# Design review: a nanobody against Taylorella tRNA-specific adenosine deaminase

The nanobody covers a surface of the Taylorella tRNA-specific adenosine deaminase made up of a helix near the N terminus, a helix near the C terminus and the tail that follows it. Charged side chains surround a few exposed hydrophobic ones. All structures and binding outcomes here are computed predictions, and none is measured.

Target sequence: MYSNQLFMRIALQNAKKAFEHGEVPVGAVIVGPNNEIVGQGFNQVISKADSTAHAEIIALREANKFYKNYRLPKGSSLYVTLEPCIMCLGALLHARLENLIIGTRDYKTGACGGKLSIHSSDLNHHMNTSVGVMAEECSEILKKFFRERRIVKDI

Starting nanobody: EVQVVESGGGLVQPGGSLRLSCAASGFSPDFIVMAMGWYRQAPGNQHERVAIIIRSGRTYYPDSVKGRFTISRDNAKNTGYLQMNSLKSEDTAVYYCATRLVNLFGPDEVYWGQGTQVTVSS

Computed backbone of the complex, before any changes:
């Protein structure tokens, strides 16, 4: 419980980096079986002109480089501030991620596709999923981002 | 402590121009200056919103100044500017800068400067 909050806070700090760059503020961290951080990422689709440059994908690429392997070791965890989309979930399945820890659900966009892949048992790879770690903080940064994208008539 | 400081006010003739500056400082690195705005108040009147700019560069102006006033910002310096052209006597007021600071781990905060006088008179 305490270590989940530690790693989700680090993912939130990565989400802040996305926020500062005008990106949807999603952050991720991959933690190996010995509680070592082996990958970090934040959303960069606009700045990289790359539709696949999601926080999860960037973090996964770093972790794969760390291990020099396209699969993650048993006991690896991903902490992500927002529920992954179907693309990111598929990448995590290919990487054999064991534990997926999510801050908040994606209620507000069809772009995630999360309702297609949420809690599905259609796939053979067993992935332990937990939702709600620091959910309020993860939701608030998204709300702040989309509120500020509108033209405000008053400060 | 957070400071919001306006400068650039003064006396100009009708048709003239002024450029106001607003510098925000003294806040922790956890804050982002998300929005900057200019408001004005003439004696006996309520304050009037004059211009708002958000971090993305989107702007808002009321009809009374649209086309004559331009707001801009330098995010690296946390400084905003109001270019006022084609000034009229009805633009005479104290101009106040306001900033909205966003914090990942707390509530948003809004800070106001003390104001700078703009007088348009022949």
């Amino acid at each position: 419980m305490y270590s989940n909050q530690l790693f989700m806070r680090i993912a939130l700090q990565n989400a802040k980096k996305a926020f500062e760059h005008g990106e949807v503020p999603v952050g991720a961290v991959i933690v190996g079986p010995n509680n070592e951080i082996v990958g970090q990422g934040f959303n960069q689709v606009i700045s990289k002109a790359d539709s696949t440059a999601h926080a999860e994908i960037i973090a996964l690429r770093e972790a794969n480089k760390f291990y020099k392997n396209y699969r993650l070791p048993k006991g690896s965890s991903l902490y992500v501030t927002l529920e992954p989309c179907i693309m990111c979930l598929g990448a995590l399945l290919h990487a054999r991620l064991e534990n997926l820890i999510i801050g908040t659900r994606d209620y507000k966009t069809g772009a995630c596709g999360g309702k297609l892949s949420i809690h599905s048992s259609d796939l053979n790879h067993h992935m332990n999923t937990s939702v709600g770690v620091m959910a309020e903080e993860c939701s608030e940064i998204l709300k702040k981002f989309f509120r500020e994208r509108r033209i405000v008539k008053d400060i | 402590e957070v400071q919001v400081v306006e400068s650039g006010g003064g006396l100009v003739q009708p048709g003239g121009s002024l450029r106001l500056s607003c510098a925000a400082s003294g806040f922790s690195p956890d804050f982002i200056v998300m929005a900057m705005g200019w408001y004005r108040q003439a004696p006996g009147n309520q304050h009037e919103r004059v211009a708002i700019i958000i971090r993305s560069g989107r702007t808002y102006y009321p009809d009374s100044v649209k086309g004559r006033f331009t707001i801009s910002r330098d995010n690296a310096k946390n400084t905003g500017y109001l270019q006022m052209n084609s000034l009229k006597s009805e633009d005479t007021a104290v101009y106040y800068c306001a900033t909205r600071l966003v914090n990942l781990f707390g509530p948003d905060e809004v800070y106001w400067g003390q104001g700078t006088q703009v007088t348009v008179s022949s």

Numbering is sequential along each chain and follows no antibody scheme. At the start, CDR1 lies against target Lys16, Phe19 and Glu20, CDR2 meets target Val152, and CDR3 reaches both helices. Binder framework residues Tyr39 and Arg49 hold the tail, which ends at target Ile155. Each round mutates the incumbent, the best design so far.

## Round 1: Phe31→Ser

Phe31 in CDR1 has no stable contact with the target. With serine in its place, the binder is predicted to bind better and becomes the incumbent. Ser31 only grazes target Lys16 and Glu20, while binder Arg55 gains a hydrogen bond to the Glu20 backbone. Removing an unused aromatic ring may let the neighboring loops settle.

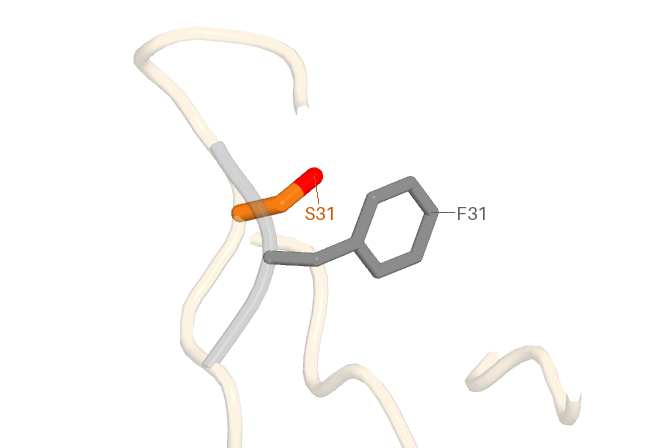
Phe31→Ser, with the old side chain gray and the new one orange; target residues, blue in close-ups, are too distant to appear here. Each close-up shows one of several predicted models, with close polar atoms joined by dashes; only those that persist from model to model count as bonds in the text.

## Round 2: Ile54→Thr

Ile54 in CDR2 rests against target Glu148. The mutation appears neutral in the prediction and is not kept. Thr54 preserves that packing and adds a hydrogen bond to Glu148, which may only repay the loss of hydrophobic surface.

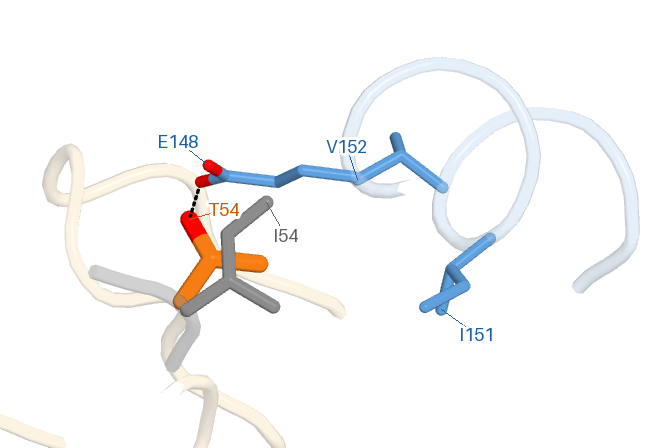
Ile54→Thr beside target Glu148, Ile151 and Val152.

## Round 3: Ser31→Gly

Ser31 lightly contacts target Lys16 and Glu20. The glycine variant is predicted to underperform the incumbent by a wide margin and is dropped. It has no reliable bound structure. Such light contacts cannot explain the loss, but glycine may make CDR1 too flexible.

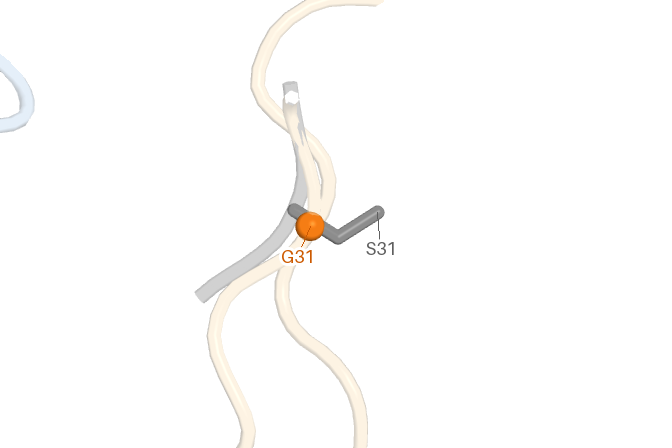
Ser31→Gly, with no target residue near enough to draw.

## Round 4: Ala35→Gly, Val102→Ile and Asn103→Asp

Ala35 in CDR1 brushes target Ile151 and Ile155. In CDR3, Val102 lies against target Lys144, and the Asn103 backbone hydrogen-bonds to that lysine. With all three mutations, predicted binding is far worse, and the incumbent stays. The variant cannot be placed with confidence, and no single mutation can be blamed.

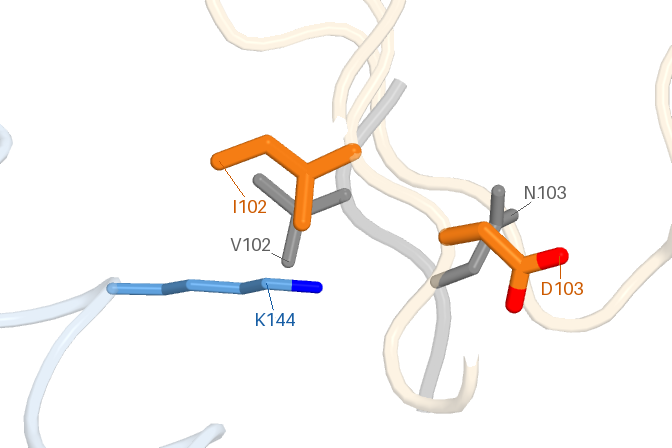
Val102→Ile and Asn103→Asp near target Lys144.

## Round 5: Met34→Tyr

Met34 in CDR1 sits against target Phe19 and Ile151. Tyrosine appears to boost predicted binding and is carried forward. It keeps both partners, and its rigid ring plausibly fills this hydrophobic patch better than a flexible methionine. Contacts with the tail also rearrange, with binder Tyr39 gaining a hydrogen bond to target Asp154.

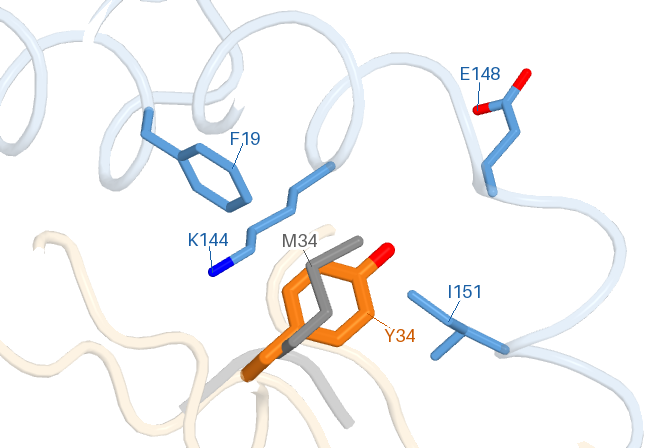
Met34→Tyr among target Phe19, Lys144, Glu148 and Ile151.

## Round 6: Arg58→Tyr, Ala98→Val and Gly106→Gln

Arg58 in CDR2 skims target Glu148 and Val152. In CDR3, Ala98 contacts target Ile155, and the Gly106 backbone hydrogen-bonds to target Lys144. The variant falls far below the incumbent in the prediction and is discarded. No dependable pose emerges. Larger side chains at 98 or 106 could crowd the interface, but neither is tested alone.

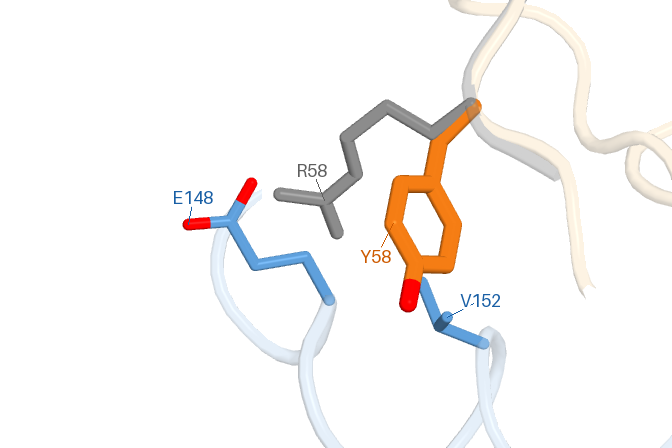
Arg58→Tyr, laid onto the earlier design's pose, near target Glu148 and Val152.

## Round 7: Ile54→Thr

In the incumbent carrying Tyr34, Ile54 leans on target Val152. With threonine there, the binder is expected to bind about the same, so isoleucine stays. Thr54 touches both Val152 and Glu148 of the target, suggesting that either β-branched side chain fits.

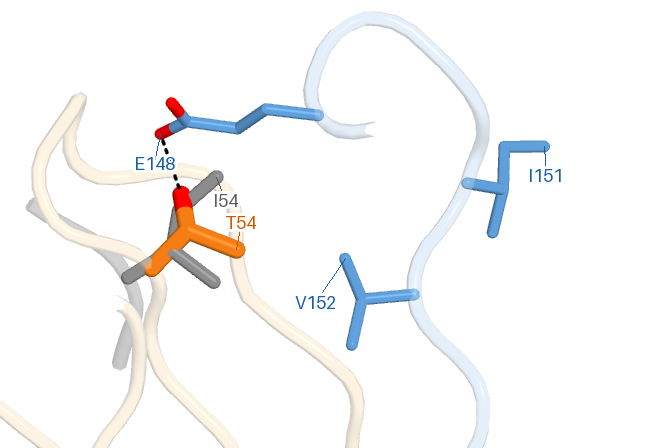
Ile54→Thr with target Glu148, Ile151 and Val152.

## Round 8: Ser31→Gly, Asn103→Asp and Gly106→Met

Ser31 grazes target Lys16, while the backbones of Asn103 and Gly106 hydrogen-bond to target Lys144. Together the mutations appear to compromise computed binding severely, and none is kept. There is no trustworthy complex to inspect. Gly31 is damaging alone in round 3 and could suffice here, so the CDR3 mutations cannot be judged separately.

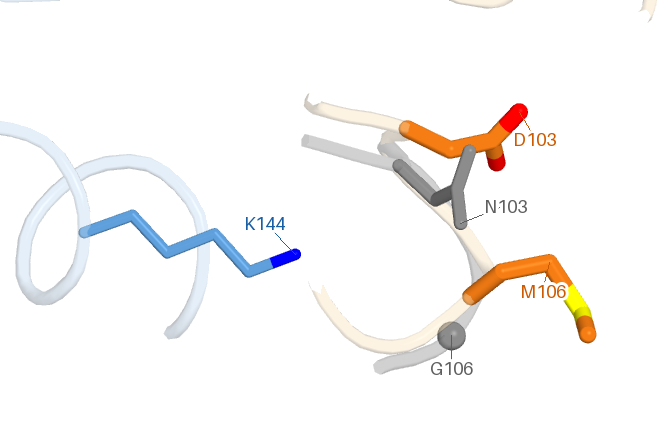
Gly106→Met and Asn103→Asp near target Lys144.

## Round 9: Ser56→Ala

Ser56 in CDR2 makes no persistent target contact. The alanine variant matches the incumbent in predicted binding and is not adopted. Ala56 is likewise unengaged, which probably explains why the hydroxyl matters little in this setting.

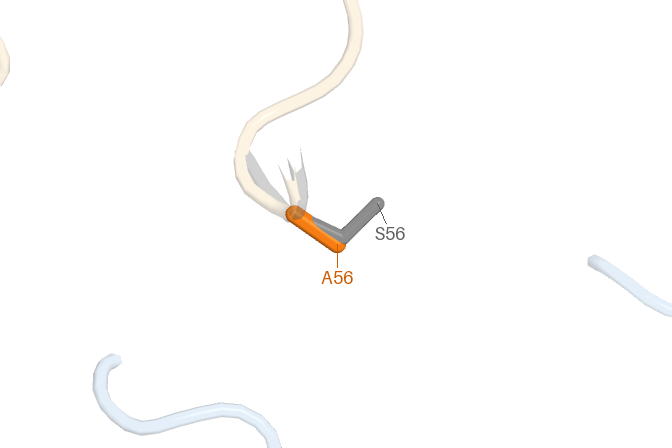
Ser56→Ala, with no target residue close enough to show.

## Round 10: Ile54→Thr, Ser56→Ala and Tyr60→Met

All three positions lie in CDR2. Ile54 rests on target Val152, Tyr60 just reaches it, and Ser56 has no steady partner. With these mutations, the binder is predicted to bind far better and becomes the incumbent.

Thr54 hydrogen-bonds to the backbone of target Glu148, and the backbones of binder Arg55 and Ala56 bond to the same glutamate. Ala56 fits against target Glu148 and Arg149, and Met60 against Val152. Binder Tyr34 gains a hydrogen bond to the backbone of target Lys144, while binder Asn103 loses its bond to that residue.

Thr54 and Ala56 are each neutral alone, so the mutations may cooperate to seat CDR2 on the end of the helix. Met60 is never tested alone, and its share is unknown.

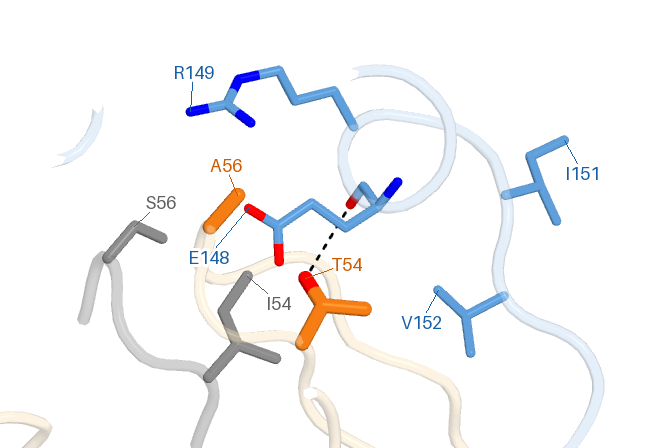
Ile54→Thr and Ser56→Ala beside target Glu148, Arg149, Ile151 and Val152.

## Round 11: Ala35→Ser

Ala35 makes only glancing contact with target Ile155. Serine appears to improve modelled binding and joins the incumbent. Ser35 packs more fully against Ile155, and binder Arg49 gains a salt bridge with target Asp154. The slightly larger side chain may take up slack around the tail.

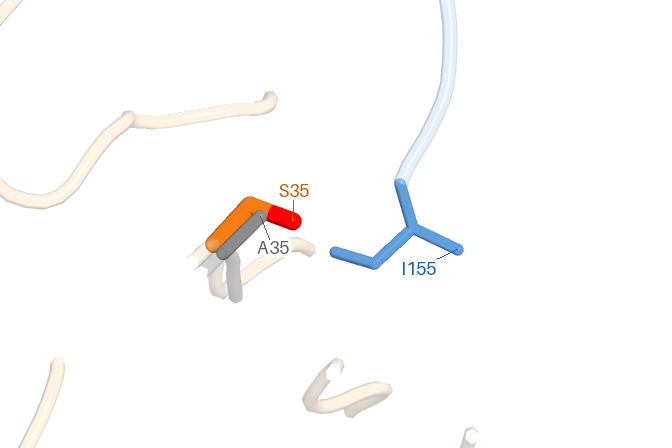
Ala35→Ser next to target Ile155.

## Round 12: Leu104→Pro

Leu104 in CDR3 lies across target Gln13 and Lys16. The proline variant is predicted to trail the incumbent badly and is dropped. It yields no convincing pose. Proline shortens the side chain and restricts the backbone, either of which could unseat CDR3 from the N-terminal helix.

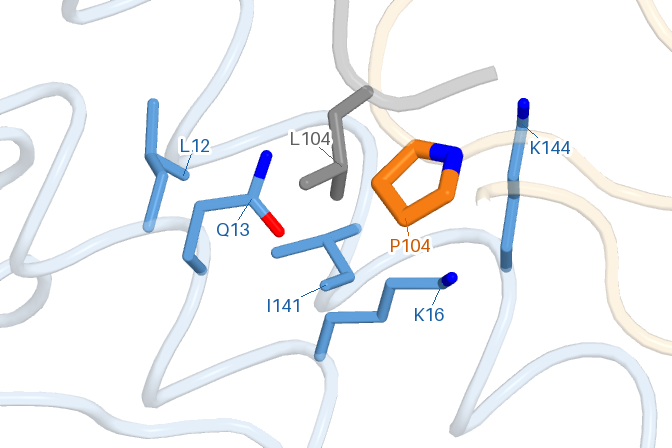
Leu104→Pro among target Leu12, Gln13, Lys16, Ile141 and Lys144.

## Round 13: Arg55→Lys

Arg55 in CDR2 links both helices, with its side chain on target Phe19 and Glu20 and its backbone bonded to target Glu148. With lysine, predicted binding is far worse, so arginine stays. Lys55 keeps the charge and both packing partners, but binder positions 54 and 55 lose their hydrogen bonds to Glu148. Arginine's flat guanidinium group may position the loop in a way that an amine cannot.

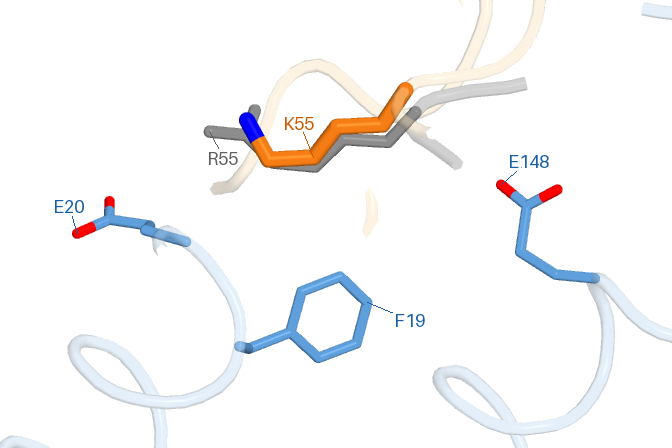
Arg55→Lys with target Phe19, Glu20 and Glu148.

## Round 14: Ala56→Ser

Ala56 nestles against target Glu148 and Arg149, and its backbone bonds to Glu148. Restoring serine appears to weaken predicted binding greatly, and alanine is retained. Ser56 adds a hydrogen bond to Glu148, but the packing disappears, as does the bond from binder Thr54 to the Glu148 backbone. The contrast with round 9 suggests that a nonpolar side chain matters here only once the loop sits close to the target.

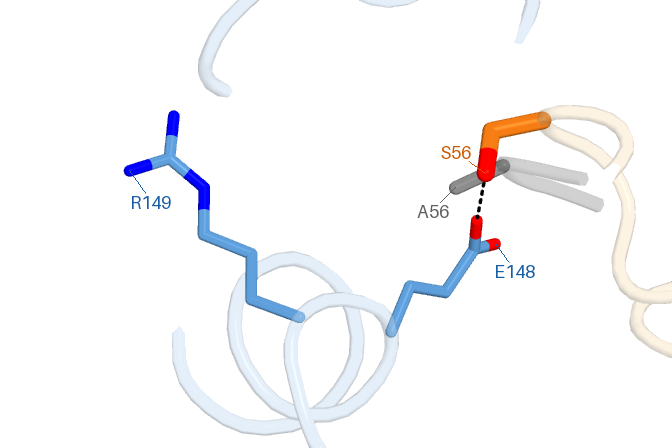
Ala56→Ser beside target Glu148 and Arg149.

## Round 15: Arg55→Asn

Arg55 again starts in contact with target Phe19, Glu20 and Glu148. The asparagine variant is computed to underperform the incumbent heavily and is set aside. Asn55 scarcely reaches those residues, and binder Thr54 loses its bond to the Glu148 backbone. Asparagine is probably too short and, like lysine, lacks the guanidinium group.

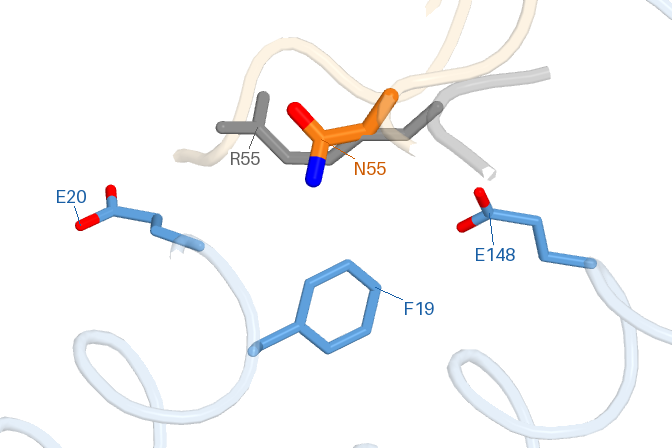
Arg55→Asn with target Phe19, Glu20 and Glu148.

## Round 16: Arg55→Met, Ala56→Tyr and Arg100→Tyr

Arg55 and Ala56 hold target Glu148 through their backbones, with Arg55 also on target Phe19 and Glu20 and Ala56 on Arg149. Arg100 in CDR3 contacts target Ile155 and hydrogen-bonds to its backbone. With all three mutations, the binder is predicted to bind worse, and the incumbent stands.

The pose shifts. Met55 remains on Phe19 and Glu20, but Tyr56 moves to target Gly22 and the Phe19 backbone, and Tyr100 moves to target Val152. Losing anchors on Glu148 and Ile155 probably outweighs the new contacts, though the individual effects are unresolved.

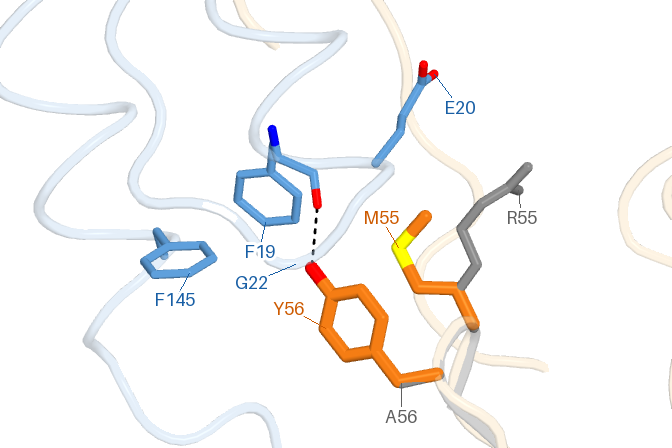
Ala56→Tyr and Arg55→Met, with the old binder laid onto the new pose, near target Phe19, Glu20, Gly22 and Phe145.

## The final design

The best design is the incumbent from round 11, carrying Phe31→Ser, Met34→Tyr, Ala35→Ser, Ile54→Thr, Ser56→Ala and Tyr60→Met. It is predicted to bind far better than the starting nanobody, and its interface is modelled with confidence.

Final sequence: EVQVVESGGGLVQPGGSLRLSCAASGFSPDSIVYSMGWYRQAPGNQHERVAIITRAGRTMYPDSVKGRFTISRDNAKNTGYLQMNSLKSEDTAVYYCATRLVNLFGPDEVYWGQGTQVTVSS

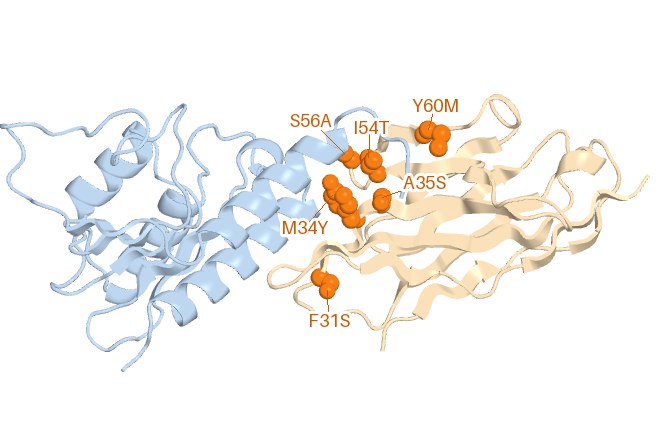
The final complex, with the target pale blue, the binder pale orange and the side chains that differ from the start as orange spheres.

## What this target wants from a binder

The predictions favor a binder that bridges both helices and holds the tail. In CDR1, they favor an aromatic Tyr34 reaching target Phe19 and Lys144, with serine at 31. In CDR2, they favor a small polar Thr54, a long Arg55 and a small nonpolar Ala56 around target Glu148, together with a flexible Met60 on target Val152. These CDR2 residues are best treated as a set.

In the modelled complex, target Ile155 is enclosed by binder Ser35, Tyr39, Ile52, Ala98, Arg100 and Val110. Binder Arg49 pairs with target Asp154, and binder Asp108 with target Lys144. The binder's hydrophobic Leu104 and Phe105 cover the N-terminal helix.

The predictions disfavor glycine at 31, proline at 104, lysine or asparagine at 55, and serine at 56 once CDR2 is seated. Mutations at 58, 98, 100, 102, 103 and 106, and glycine at 35, appear only in losing combinations and remain individually untested. An added hydrogen bond is not enough to improve predicted binding, especially where it costs close packing.